Tuning a minibinder against the B5 domain of phenylalanine-tRNA ligase

The target was the B5 domain of the phenylalanine-tRNA ligase beta subunit from Thiobacillus denitrificans: PRREPIELRLSRLRRVAGVELGADQVIRDLAALGCVVEQADERLVVTPPSFRFDLAIEEDLIEEAVRLFGYDRIPA

The starting design was a 91-residue minibinder: SREEAAERVIEEALRDPELRRIVDEWIRLYVELYRGVSSFAEVIAIKRRARRRAMELLEELKRRRGLRDPDFLRFVLLRALRRFMREVDEQ

Structure prediction before any mutation:
Amino acid sequence: PRREPIELRLSRLRRVAGVELGADQVIRDLAALGCVVEQADERLVVTPPSFRFDLAIEEDLIEEAVRLFGYDRIPA
Amino acid sequence: SREEAAERVIEEALRDPELRRIVDEWIRLYVELYRGVSSFAEVIAIKRRARRRAMELLEELKRRRGLRDPDFLRFVLLRALRRFMREVDEQ
């Protein structure tokens, strides 16, 4: 199964989340979900597992990154 | 191929006025998400509304075309979304 990669801009992730999320932590978390993750400068090129149809766009990856970081740690 | 089959379903959906209306609202929500929001709460709220429209579209496709494979139907939606977002990006 081959999925098109999704680009995740680290600057947008930080802006939307309202907190600093370290690139290494985000990479580890997405890899733990089964994603293949490569870093290119300030963006991650993320290939989700074929069964994760719910991971289609950058905002889906932002949601997963925030979920794994902890919703209670995000500014209201 | 699976890609060609998905494209045919998308094209046929765009020709049906009822399905086109659902698709238009679904894409409008994703355009809003892509261009307009920078808070996590807004991202989540808009994604919830978009998922409701996606589910409505899936149910109509199942009813009208007899398509019963949920993975194929989700693949169709994924391809449609990526196609439309690419077009928005180019505008």

The site combined an acidic patch (target E58, E59, D60 and E63), nearby arginines (R9 and R12), a hydrophobic cluster (V16, V66 and Y71) and loops bearing R3, E4, F53, A56 and I57. The binder met it with helices 2, 3 and 4. All structures and binding effects here, however plausible, were computed rather than measured. Substitutions always refer to the binder, and each mutant was built on the current lead, initially the starting design.

V37G + L78Y changed a loop valine that grazed target R12 and a helix 4 leucine resting against target R3 and A56. The predicted effect on binding was an improvement, and the mutant became the current lead. Y78 kept those contacts, reached target F53 and hydrogen-bonded to R3, while the binder's G36 backbone bonded to target R12. A larger ring and a more flexible loop may each have helped.

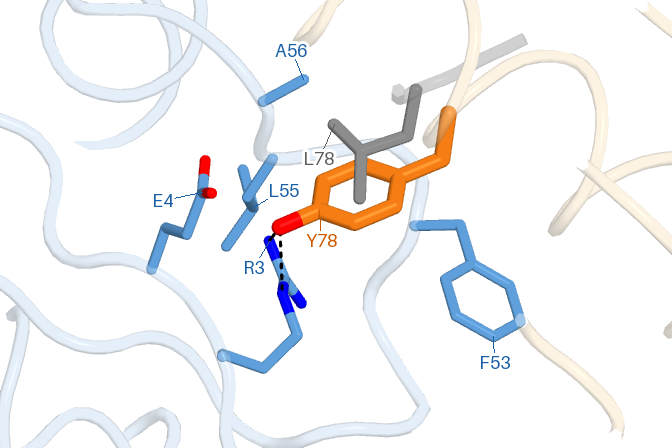
L78Y with target R3, F53 and A56, showing the old side chain in gray, the new in orange and the target in blue. Only one of the repeated predictions is pictured each time, with dashes for its possible hydrogen bonds; the discussion ignores those that don't recur across predictions.

R2E + Y34R altered a helix 1 arginine that brushed target F53 and a helix 2 tyrosine that skimmed target R12 and E59. Introducing the pair was predicted to raise binding greatly, and both were kept. E2 made no lasting contact, but R34 formed salt bridges with target E58 and E59. These probably outweighed repulsion from target R9 and R12, though R2E was not tested separately.

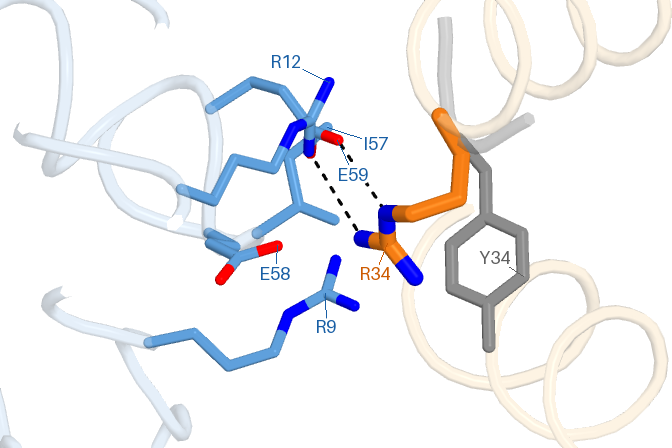
Y34R with target R9, R12, E58 and E59.

S39L + M85R replaced a loop serine lightly touching target V16 and a helix 4 methionine lying against target I57. The mutant was predicted to lose much affinity and was dropped. It could not be placed reliably on the target, so contacts offered no explanation, although a charge might suit I57 poorly.

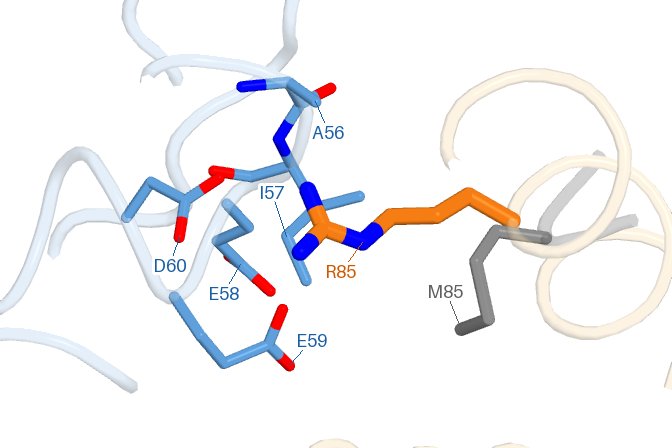
M85R laid onto the current lead's pose, near target A56 and I57.

M55A + L81V shortened a helix 3 methionine with no persistent target contact and a helix 4 leucine touching target I57. Judged against the current lead, the computed effect was an improvement, and both were carried forward. A55 stayed clear of the target, V81 met target A56, and the binder's F75 reached target P1. Helix 4 may have settled more comfortably, but neither substitution could be credited alone.

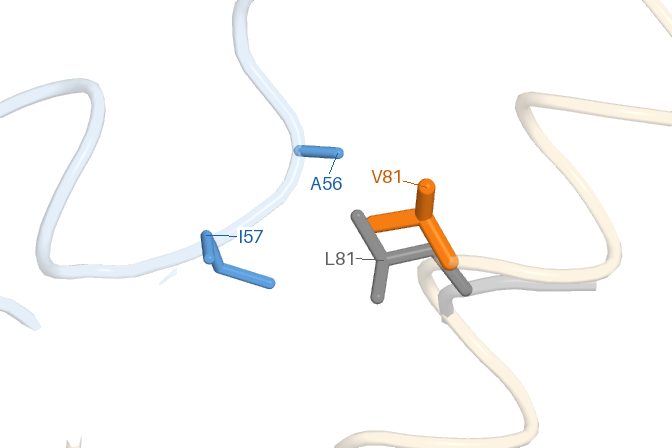
L81V with target A56 and I57.

R34Y + V81L restored the starting residues in place of the arginine bridging target E58 and E59 and the valine against target A56. Introducing them was predicted to lower binding sharply, and the current lead stood. Y34 only grazed E59, L81 returned to target I57, and the binder's F75 and M85 lost their contacts. Missing salt bridges and a poorer helix 4 fit were both plausible causes.

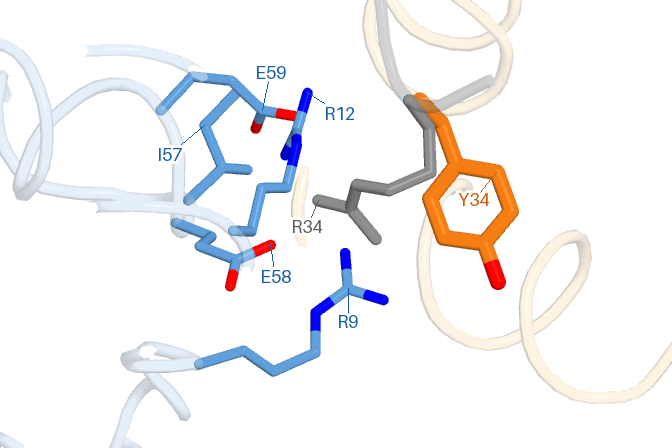
R34Y with target R12, E58 and E59.

K47A + R79L removed a helix 3 lysine salt-bridged to target D60 and E63 and a helix 4 arginine paired with target E4. This mutant was expected to lose substantial affinity and was set aside. No dependable binding mode emerged, perhaps because neither replacement could complement an acidic side chain.

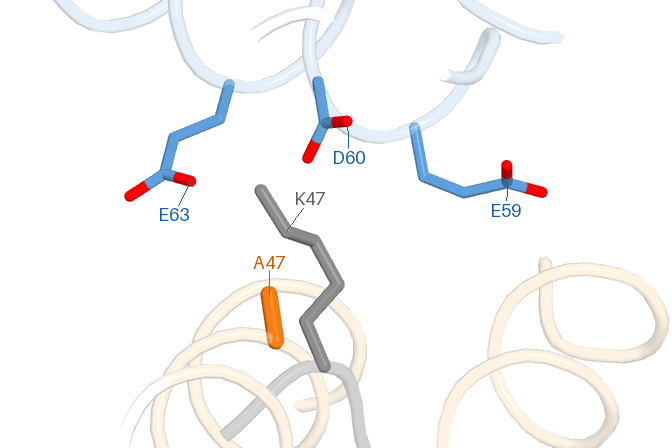
K47A with target E59, D60 and E63.

L33K + R82V changed a helix 2 leucine that touched target E59 and bonded through its backbone to target R12. It also replaced a helix 4 arginine that bridged target E4 and hydrogen-bonded to the backbone of P5 and A56. The predicted effect was a large reduction, so neither was kept. The complex was too uncertain to interpret, though valine cannot supply arginine's polar bonds.

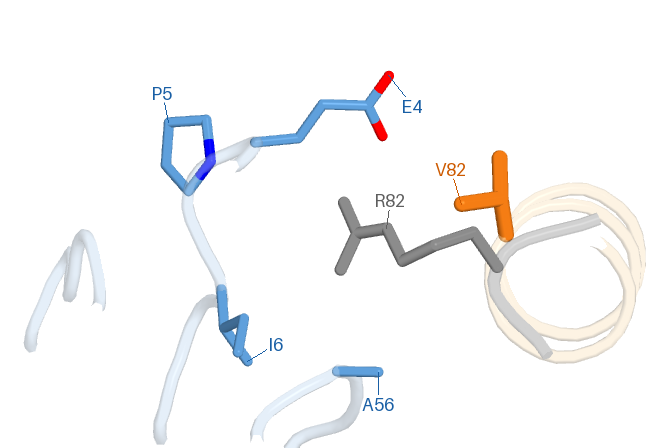
R82V laid onto the current lead's pose, near target E4, P5 and A56.

F40E + R82Y changed that same arginine and a helix 3 phenylalanine nestled among target V16, E63, V66, Y71 and I74, with a backbone hydrogen bond to V16. Introducing the pair was predicted to weaken binding severely, and it was discarded. Its placement was unresolved, but glutamate would probably be costly in a largely hydrophobic site beside E63.

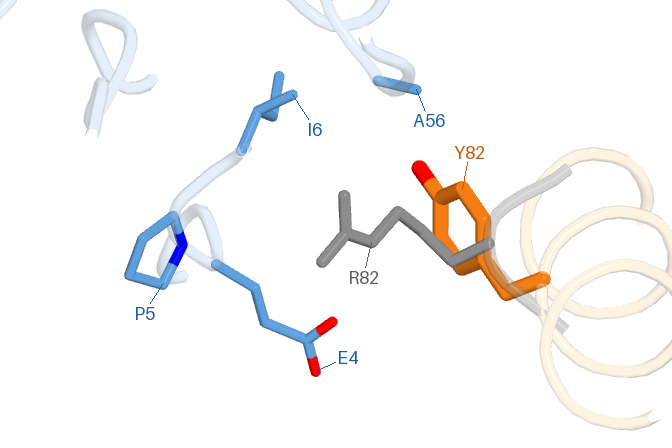
R82Y laid onto the current lead's pose, near target E4, P5 and A56.

I44L + Y78K replaced a helix 3 isoleucine against target E63 and the tyrosine covering target R3, F53 and A56. The mutant was predicted to lose considerable affinity and was not retained. L44 still touched E63, whereas K78 kept only R3, bringing like charges together, and the binder's V81 lost target A56. Repulsion and the missing ring seemed the likelier causes.

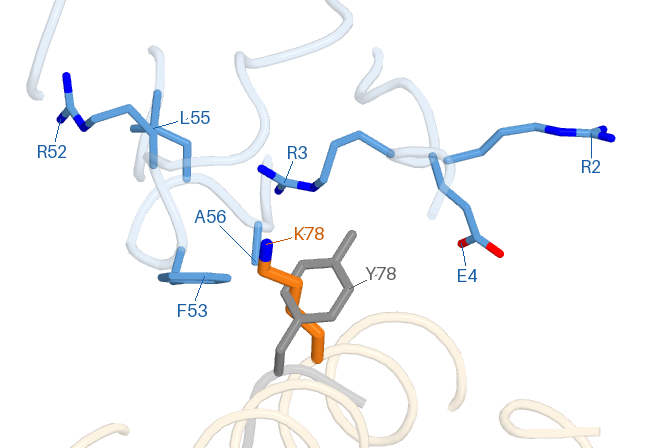
Y78K with target R3, F53 and A56.

L33A + R34I altered the neighbors that engaged target R12, E58 and E59. The modelled effect was a steep reduction in binding, leaving the current lead in place. A33 had no stable contact and I34 merely brushed R12 and E59, suggesting that helix 2 had lost much of its hold.

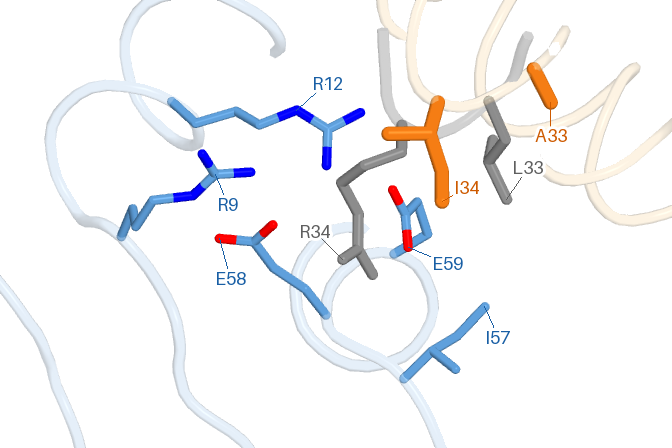
R34I and L33A with target R12, E58 and E59.

S39D + K47R changed the serine near target V16 and the lysine bridging target D60 and E63. Introducing them was predicted to lower binding greatly, and both were dropped. No trustworthy complex was available to show why. Keeping a positive charge at 47 was not enough here, though the aspartate could have been responsible.

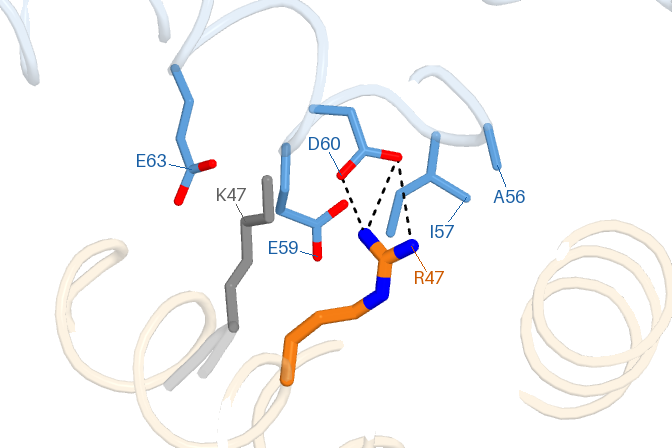
K47R with target E59, D60 and E63.

R34V + G37M replaced the arginine paired with target E58 and E59 and the glycine skimming target R12 and V16. The mutant was expected to lose affinity, and the current lead remained. V34 bonded through its backbone to R12 and M37 leaned on target R15, which may have partly offset the lost salt bridges.

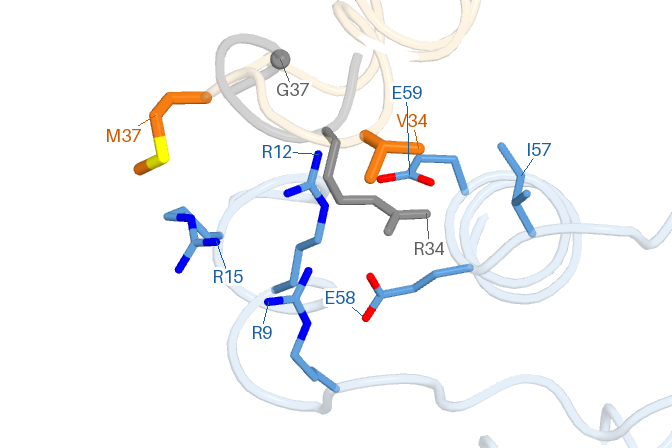
R34V and G37M with target R12, R15, E58 and E59.

Y30R + F40M exchanged a helix 2 tyrosine against target I57 and the phenylalanine in the hydrophobic cluster. The computed effect was a large reduction in binding, so neither was adopted. The binder's position was uncertain, but either ring may have provided a fit that a flexible chain could not.

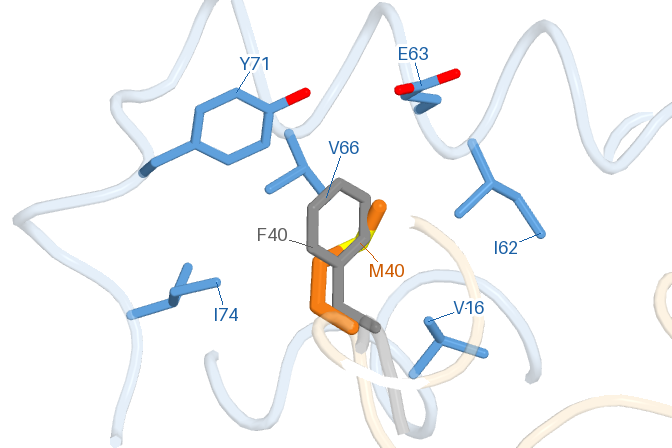
F40M with target V16, V66, Y71 and I74.

L33N + K47T changed the leucine at target R12 and E59 and the lysine at target D60 and E63. Introducing the pair was predicted to lower binding sharply, and it was set aside. N33 preserved the leucine's contacts, but T47 scarcely reached E63 and the binder's R34 lost target E58. A new bridge from binder R51 to D60 apparently could not compensate.

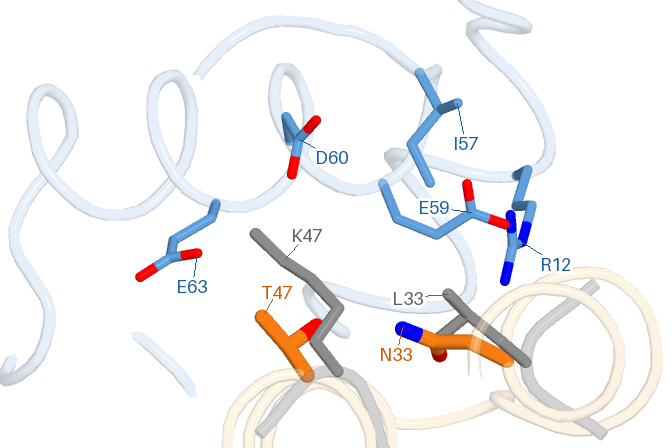
L33N and K47T with target R12, E59, D60 and E63.

I44R + R82A replaced the isoleucine against target E63 and the arginine holding target E4, P5 and A56. The mutant was predicted to lose affinity and was not kept. R44 formed a salt bridge with E63, while A82 only grazed E4. The new bridge probably fell short of replacing the bonds R82 had made.

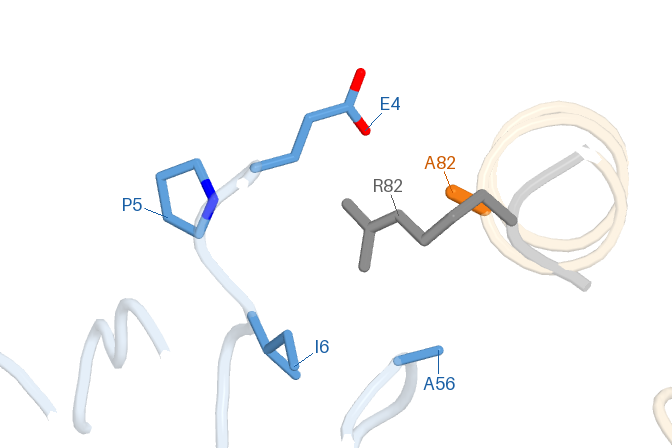
R82A with target E4, P5 and A56.

L33Q + F40P altered the leucine bonded to target R12 and the phenylalanine bonded to target V16. The predicted effect was a severe reduction, and the current lead stood. The binder adopted a different pose, with Q33 hydrogen-bonding to target R67 and P40 just brushing it. Proline lacks both an aromatic ring and a backbone NH, which may have undone the original anchoring.

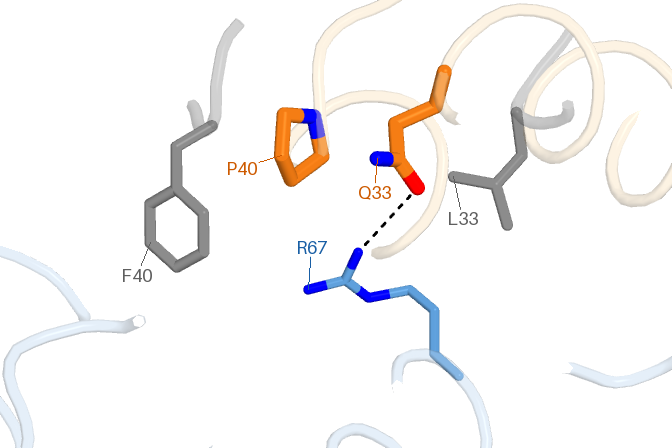
F40P and L33Q near target R67, with the old binder laid onto the new pose.

K47F + R82F changed the lysine bridging target D60 and E63 and the arginine bridging target E4. Introducing them was predicted to lower binding greatly, and both were discarded. No reliable arrangement was found, plausibly because nonpolar rings cannot replace salt bridges.

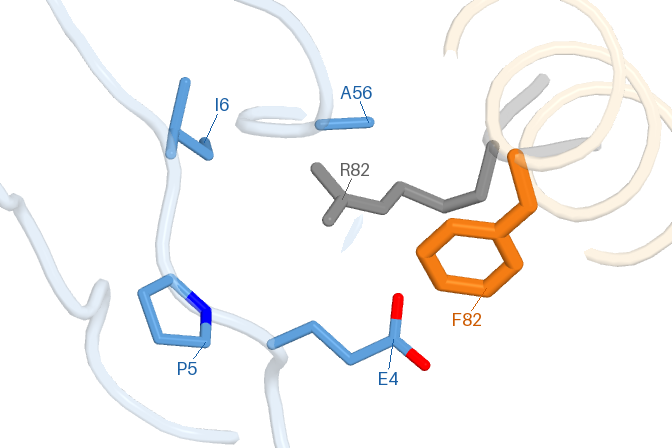
R82F laid onto the current lead's pose, near target E4, P5 and A56.

The best design carried R2E + Y34R + V37G + M55A + L78Y + L81V. It had a confidently modelled interface and was predicted to bind far better than the start.

Its sequence was: SEEEAAERVIEEALRDPELRRIVDEWIRLYVELRRGGSSFAEVIAIKRRARRRAAELLEELKRRRGLRDPDFLRFVLYRAVRRFMREVDEQ

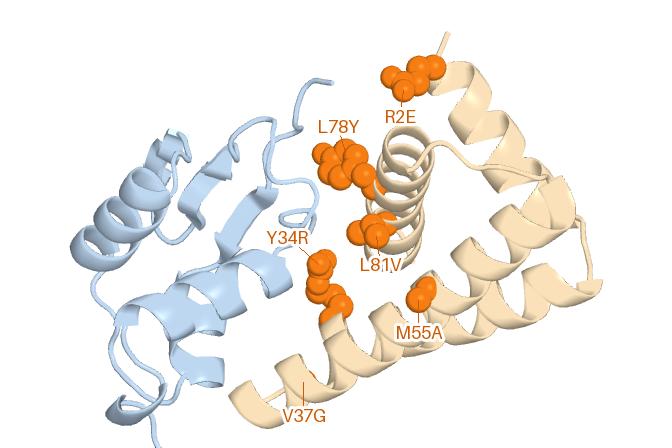
The final complex, with the target in pale blue, the binder in pale orange and side chains differing from the start as orange spheres.

For this target, the predictions favored positive side chains facing its acids: binder R34 at target E58 and E59, K47 at D60 and E63, and R79 and R82 at E4. They also favored aromatic rings, with binder F40 in the cluster around target V16, Y78 across R3, F53 and A56, and Y30 against I57. Nonpolar binder residues completed the fit, with L33 at target E59, I44 at E63, a compact V81 at A56 and M85 at I57. Because substitutions came in pairs, these individual preferences remained inferences. The changes to avoid, as predicted, were removing the salt bridges, stripping the rings, putting charge against hydrophobic patches and placing lysine beside target R3.